Student: The target is a DUF2513 domain-containing protein.

Target sequence: MTEPVSAAQNTLRSEILDAASHDWVPMIEVDQIVTQQQLAAGDGERFDLVTSVVRTMLQEGLVSVGDLPGDGAETPDWGLSPDASVERIRGMYVDRHGEPEEWQYRIWFGLALGGDVRATSAG

Starting minibinder: SSPFSDIDDIKEDDDALQIRIARHLFETRNDPDLMIELIDFLIDLLKKNRDELSESNIRFIIFIIGKLIERLNQ

Structure prediction before any mutation:
Amino acid sequence: MTEPVSAAQNTLRSEILDAASHDWVPMIEVDQIVTQQQLAAGDGERFDLVTSVVRTMLQEGLVSVGDLPGDGAETPDWGLSPDASVERIRGMYVDRHGEPEEWQYRIWFGLALGGDVRATSAG
Amino acid sequence: SSPFSDIDDIKEDDDALQIRIARHLFETRNDPDLMIELIDFLIDLLKKNRDELSESNIRFIIFIIGKLIERLNQ
């Protein structure tokens, strides 16, 4: 059974897609969107919101997630399933949230094929 | 002298240098004049340090310059 998508989820999803349509999106930017737009009241709600939205965006093929692309790579991509990617993000972003150097610029999102279609459709 | 002076430590680990460059890519995203300054800085870094930079860092810097130019053309 699919739960209703919250206004906070819609906002974060839209902001990630918009940012990804311009450039790679570091995890600090995702976290800053939550703070700047007041999408979560505390850390628990923040972590649930972020991991839930990221999971669905990966499942829907809107974004890829990975290390900073180096040496000729065009998009961040760990090559993991959405669930495995979320668990890796949880281990870094959630479990080590108080250690910002372990996640802020070590987790990156890029626009995927499905995201390109959504972005151009003003979706 | 430069807002990008933390990039000058080219002898540290490749991942650390690349992350700092990527941080500046992100932080300049809304300031085209700073994007141009970053391009100039990265070109100068290549010119002055080609022999000391790893091949990985050279390729990454060239890729980031291309990304910045692409961003400025939008």

All structures and binding effects discussed here are computed predictions, not measurements.

The first candidate is Leu25→Glu/Phe60→Tyr. Binder Leu25 rests on target Trp24, and Phe60 on target Leu68 and Gly70. Would it bind better or worse than our reference, the starting design?

Tutor: Neither; it is predicted to be about the same, so the reference stays. Tyr60 keeps both contacts. Glu25 sits near the like-charged target Asp23, a cost perhaps offset by binder Glu27 hydrogen-bonding to target Tyr105.

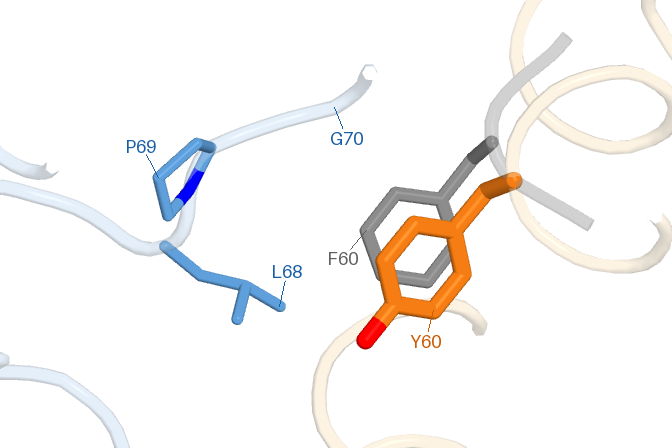
Phe60→Tyr beside target Leu68, Pro69 and Gly70, with the old side chain gray, the new one orange and target residues blue. In every panel, a dashed line is a polar contact in that particular model; the text goes by what most predictions agree on, which may be fewer bonds.

Student: Binder Ile19 touches target Arg106, while Lys67 salt-bridges target Asp23 and touches Trp24. How does Ile19→Met/Lys67→Val affect the favourability of binding?

Tutor: It is essentially unaffected in the model, and neither mutation is kept. The binder shifts and Val67 loses contact, but Met19 adds target Tyr105, possibly compensating.

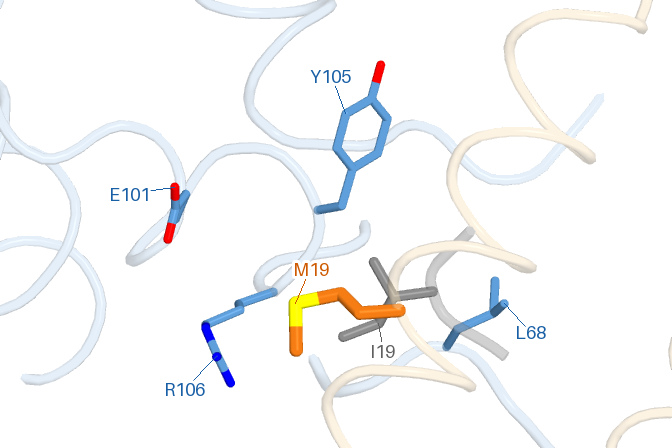
Ile19→Met near target Tyr105 and Arg106.

Student: Binder Arg23 meets target Tyr105, and Phe26 lies against target Pro26, Glu29 and Tyr105. Does Arg23→Lys/Phe26→Glu/Lys67→Phe, which also replaces that bridging lysine, compromise binding?

Tutor: Yes, severely in the prediction, with no reliable binding arrangement. Putting a carboxylate beside target Glu29 is one plausible cause among three changes.

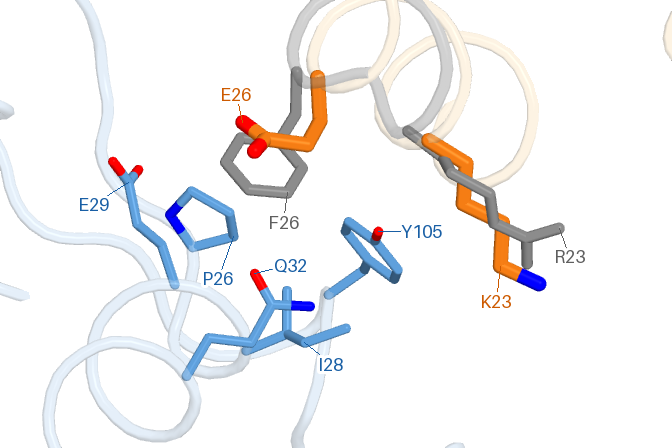
Phe26→Glu and Arg23→Lys, overlaid on the earlier pose, near target Pro26, Glu29 and Tyr105.

Student: Binder Gln18 grazes target Leu68 and Gly70, and Arg23 leans on target Tyr105. Would binding be better or worse after Gln18→Leu/Arg23→Val?

Tutor: Far worse, apparently; the model cannot place the binder confidently. Valine may be too short to reach that tyrosine, though Leu18 could contribute.

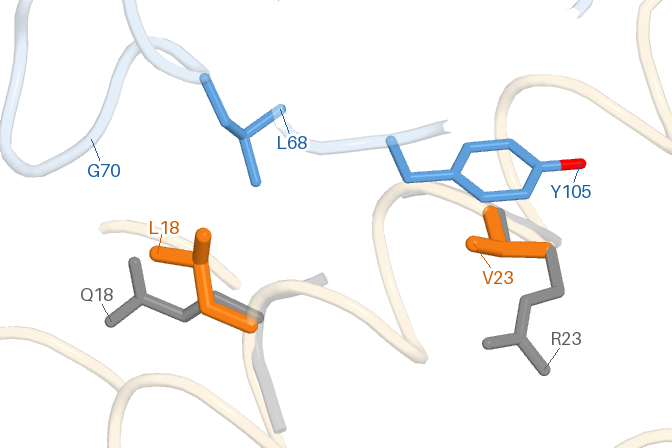
Gln18→Leu/Arg23→Val, overlaid on the earlier pose, near target Leu68, Gly70 and Tyr105.

Student: Binder Leu45 and Asn57 make no lasting target contact. Would Leu45→Ile/Asn57→Asp bind better or worse than the reference?

Tutor: Neither; predicted binding is similar, and the reference stays. The replacements also remain off the interface.

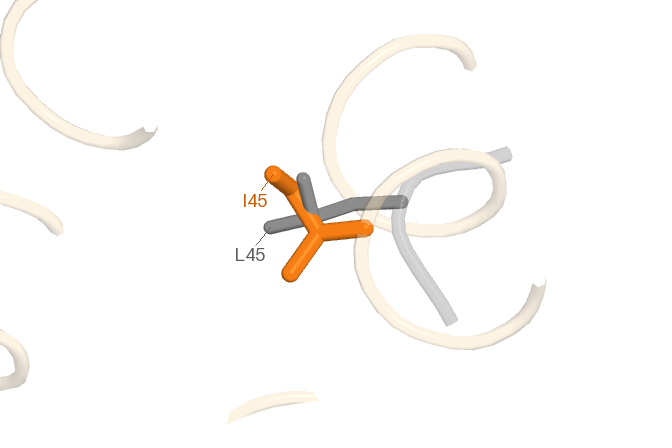
Leu45→Ile, with no target residue close enough to draw.

Student: Binder Glu27 brushes target Tyr105, and Phe63 rests on target Trp24. How does Glu27→Met/Phe63→Tyr affect the favourability of binding?

Tutor: It is predicted to go down. Both contacts persist, so they don't explain the decline.

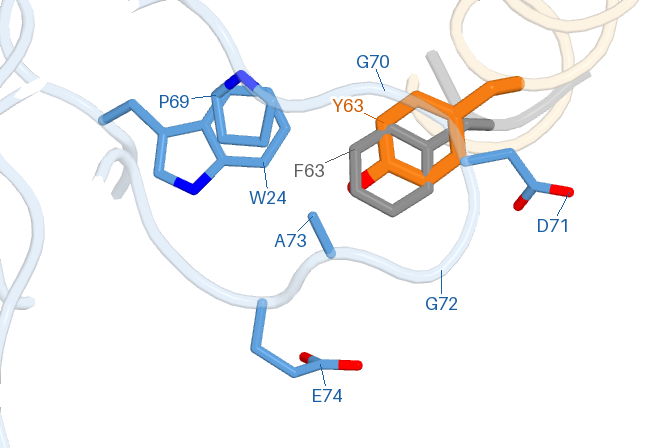
Phe63→Tyr beside target Trp24 and the Pro69–Glu74 loop.

Student: Binder Ile19 contacts target Arg106, and Leu25 target Trp24. Does Ile19→Ala/Leu25→Ile compromise binding?

Tutor: Yes, predicted binding falls sharply, and no dependable complex emerges. Alanine may cover too little of the arginine, or isoleucine's branch near the backbone may fit badly.

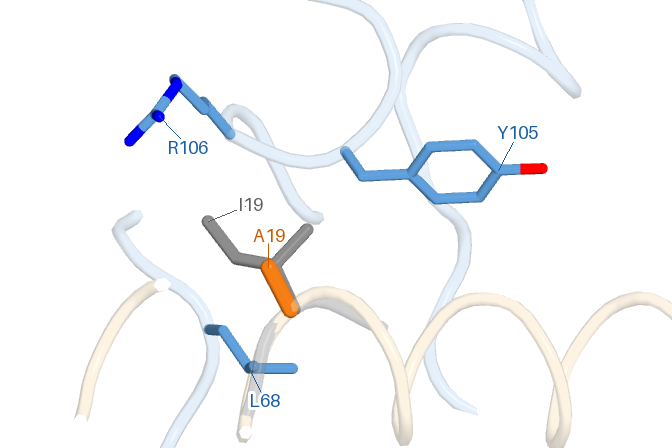
Ile19→Ala, overlaid on the earlier pose, near target Leu68, Tyr105 and Arg106.

Student: Binder Phe26 sits among target Pro26, Glu29 and Tyr105, and Ile64 touches target Trp24. Would binding be better or worse after Phe26→Glu/Ile64→Leu?

Tutor: Much worse in the model, without a trustworthy pose. Both Glu26 candidates behave this way, suggesting this patch disfavors an acid, although neither isolates it.

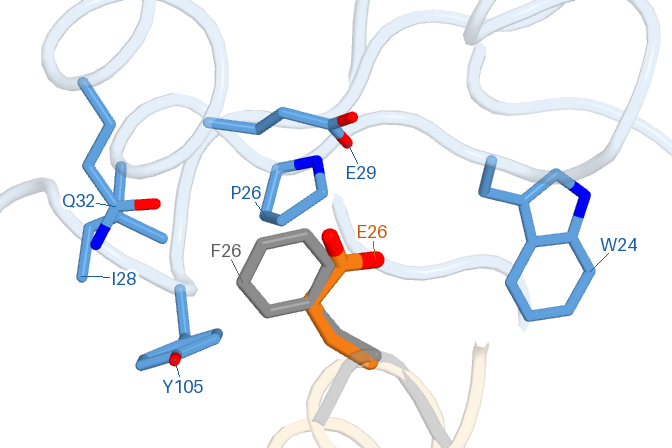
Phe26→Glu, overlaid on the earlier pose, near target Pro26, Glu29 and Tyr105.

Student: Binder Ile19 lies on target Arg106, and Lys67 engages target Asp23 and Trp24. Would Ile19→Val/Lys67→Arg bind better or worse than the reference?

Tutor: Better, by prediction, and it becomes the reference. Val19 touches target Tyr105 and Arg106, Arg67 preserves the salt bridge and packing, and binder Phe63 gains target Pro69 and Gly70. Either mutation might help the binder settle against that loop.

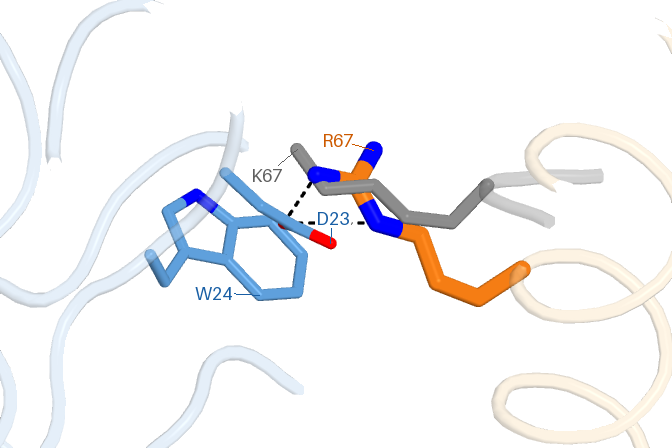
Lys67→Arg beside target Asp23 and Trp24.

Student: Binder Ser56 has no steady partner, Phe60 touches target Leu68, and Arg71 lies against target Asp23 in a salt bridge. How does Ser56→Glu/Phe60→Arg/Arg71→Lys affect the favourability of binding?

Tutor: It goes up in the model, so all three carry forward. Glu56 makes no stable contact, Arg60 only grazes the leucine, and Lys71 keeps the bridge. Binder Val19 loses target Tyr105, and binder Arg59 its bridge to target Asp71, so the contacts leave the gain unexplained.

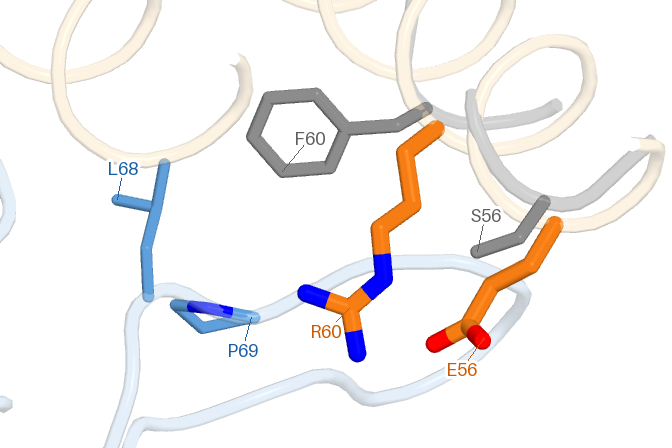
Phe60→Arg and Ser56→Glu with target Leu68 and Pro69.

Student: Binder Arg23 meets target Tyr105, and Phe63 covers target Trp24, Pro69 and Gly70. Does Arg23→Tyr/Phe63→His compromise binding?

Tutor: Yes, the predicted loss is large. Tyr23 retains its partner, while His63 loses target Gly70 but hydrogen-bonds to Pro69's backbone. As with Tyr63, added polarity may be unwelcome, though Tyr23 could also be responsible.

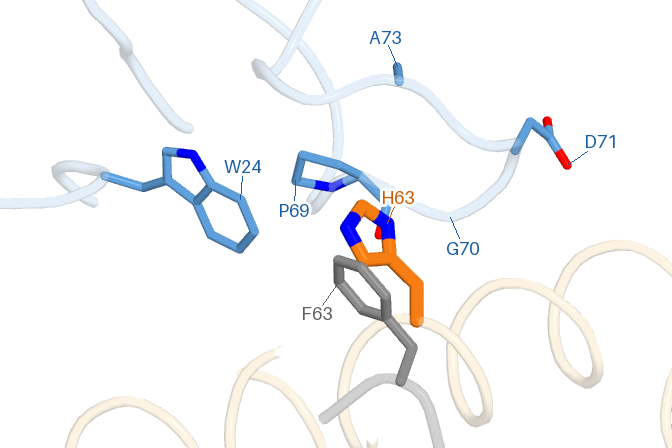
Phe63→His beside target Trp24, Pro69 and Gly70.

Student: Binder Gln18 now lacks a steady contact, and Arg23 still touches target Tyr105. Would binding be better or worse after Gln18→Arg/Arg23→Lys?

Tutor: Better, the model says, making this the reference. Lys23 keeps the tyrosine contact, and Arg18 approaches the similarly positive target Arg106. Neither obviously accounts for the improvement.

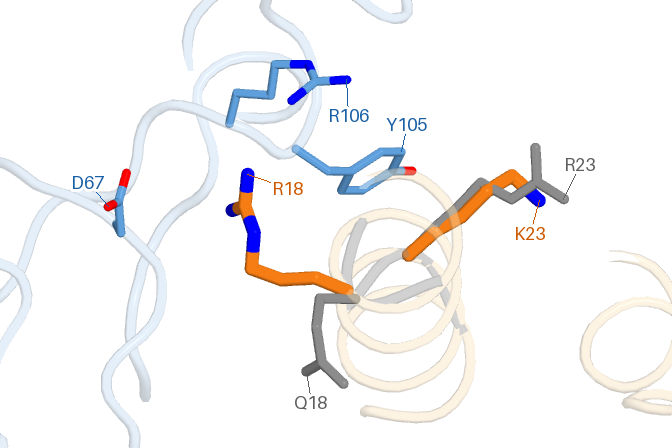
Gln18→Arg/Arg23→Lys near target Asp67, Tyr105 and Arg106.

Student: Binder Asp15 salt-bridges target Arg106, and Leu25 now rests on target Leu68. Would Asp15→Glu/Leu25→Ile bind better or worse than the reference?

Tutor: Far worse, by prediction. Glu15 keeps the bridge, but Ile25 scarcely reaches the leucine. Both Ile25 candidates fare badly, which hints at a shape mismatch, though each carries another mutation.

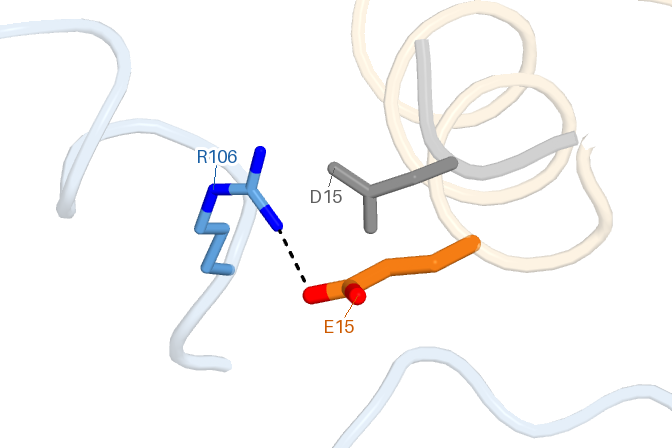
Asp15→Glu beside target Arg106.

Student: Binder Phe26 contacts target Pro26, Ile28, Glu29 and Tyr105, and Phe63 spans target Trp24, Pro69 and Gly70. How does Phe26→Tyr/Phe63→Gln affect the favourability of binding?

Tutor: It is expected to go down. Tyr26 hydrogen-bonds to target Glu29 but loses Ile28. Gln63 hydrogen-bonds to target Asp71's backbone but leaves Trp24 and Pro69. Polar groups must shed water to form such bonds, so these probably don't repay the lost packing.

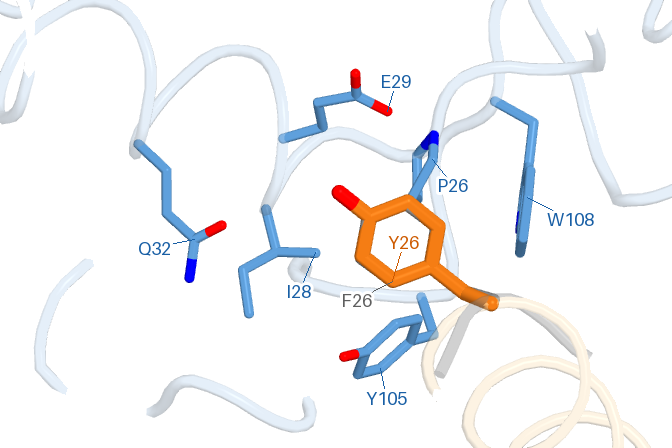
Phe26→Tyr among target Pro26, Ile28, Glu29 and Tyr105.

Student: Binder Ala22 sits against target Trp108, with Phe26 on the patch just described. Does Ala22→Pro/Phe26→Ile compromise binding?

Tutor: Yes, heavily in the prediction, leaving no credible pose. Proline probably disrupts the binder's second helix, and isoleucine may not fill the ring's space.

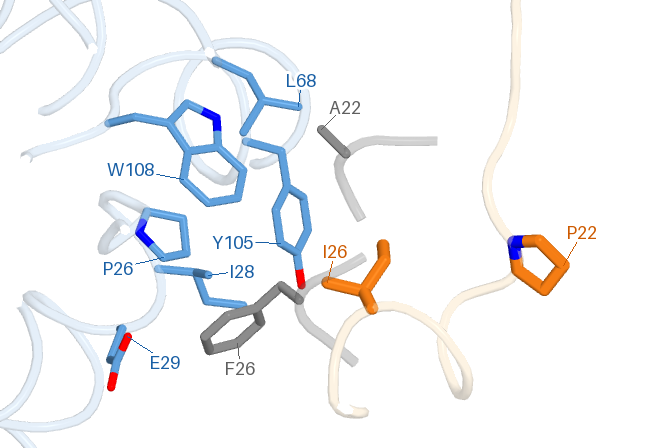
Ala22→Pro/Phe26→Ile, overlaid on the earlier pose, near target Pro26, Tyr105 and Trp108.

Student: Binder Arg60 skims target Gly70, and Ile64 target Leu68. Would binding be better or worse after Arg60→Tyr/Ile64→Ala?

Tutor: Neither; it is expected to be similar, so the reference stands. Tyr60 rests on target Leu68 and hydrogen-bonds to Pro69's backbone, while Ala64 loses contact. Gains and losses, here and elsewhere, may cancel.

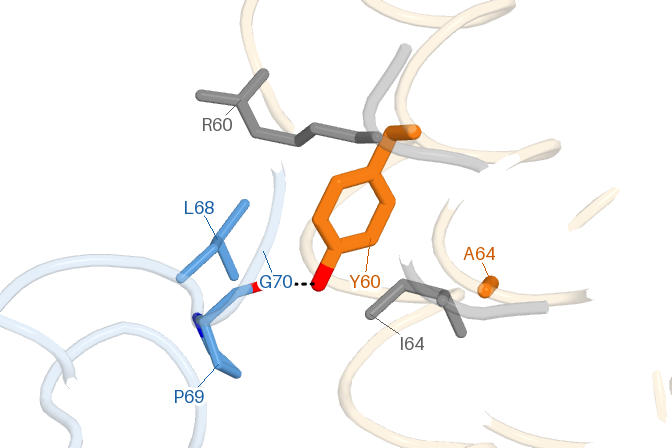
Arg60→Tyr/Ile64→Ala near target Leu68, Pro69 and Gly70.

Student: Binder Asp8 has no lasting target contact, and Leu25 touches target Leu68. Would Asp8→Leu/Leu25→Phe bind better or worse than the reference?

Tutor: Better, by prediction, and both are kept. Leu8 stays off the interface, Phe25 reaches target Asp23, Trp24, Leu68 and Trp108, and binder Arg18 gains a salt bridge to target Asp67. The larger ring plausibly fills a mostly hydrophobic hollow, though its effect isn't separated from Leu8's.

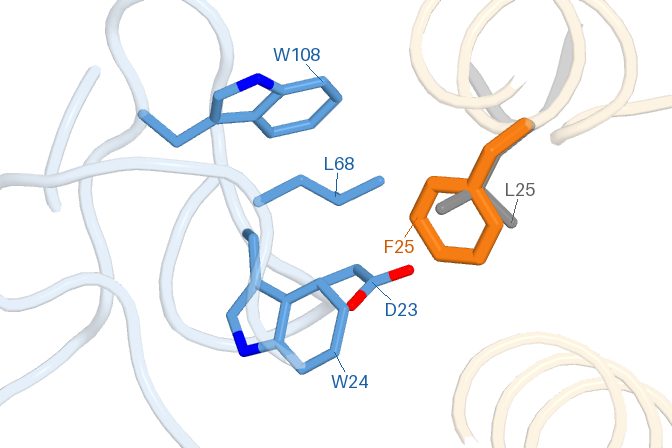
Leu25→Phe among target Asp23, Trp24, Leu68 and Trp108.

Student: Which design is best overall?

Tutor: That one, with a confidently modelled interface and far better predicted binding than the start.

Final sequence: SSPFSDILDIKEDDDALRVRIAKHFFETRNDPDLMIELIDFLIDLLKKNRDELSEENIRRIIFIIGRLIEKLNQ

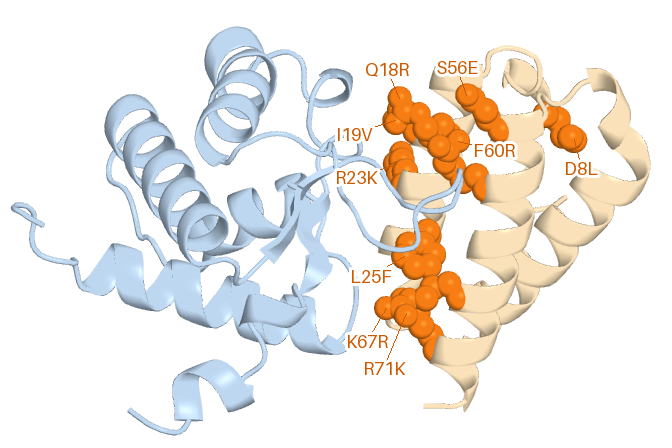
The final complex, with the target pale blue, the binder pale orange and side chains that differ from the start as orange spheres.

Student: What does this target want from a binder?

Tutor: The predictions favor a nonpolar centre carried by the binder's second and fourth helices. That means small Ala22 against target Leu68 and Trp108, Phe25 against both target tryptophans, Phe26 on the target's Pro26 and Tyr105 patch, and Phe63 between target Trp24 and the Pro69 loop. Binder position 19 suits a hydrophobic residue such as valine, and 23 a long lysine or arginine along target Tyr105.

Around this centre, they favor complementary charges: binder Asp15 with target Arg106, Arg18 with target Asp67, Arg59 with target Asp71, and Arg67 and Lys71 with target Asp23. Binder positions 60 and 64 seem more tolerant.

The mutations come in groups, so individual lessons remain inferences. Still, the predictions argue against giving the binder alanine at 19, proline at 22, valine or tyrosine at 23, isoleucine at 25, or more polar replacements for Phe26 and Phe63, even ones that add a hydrogen bond.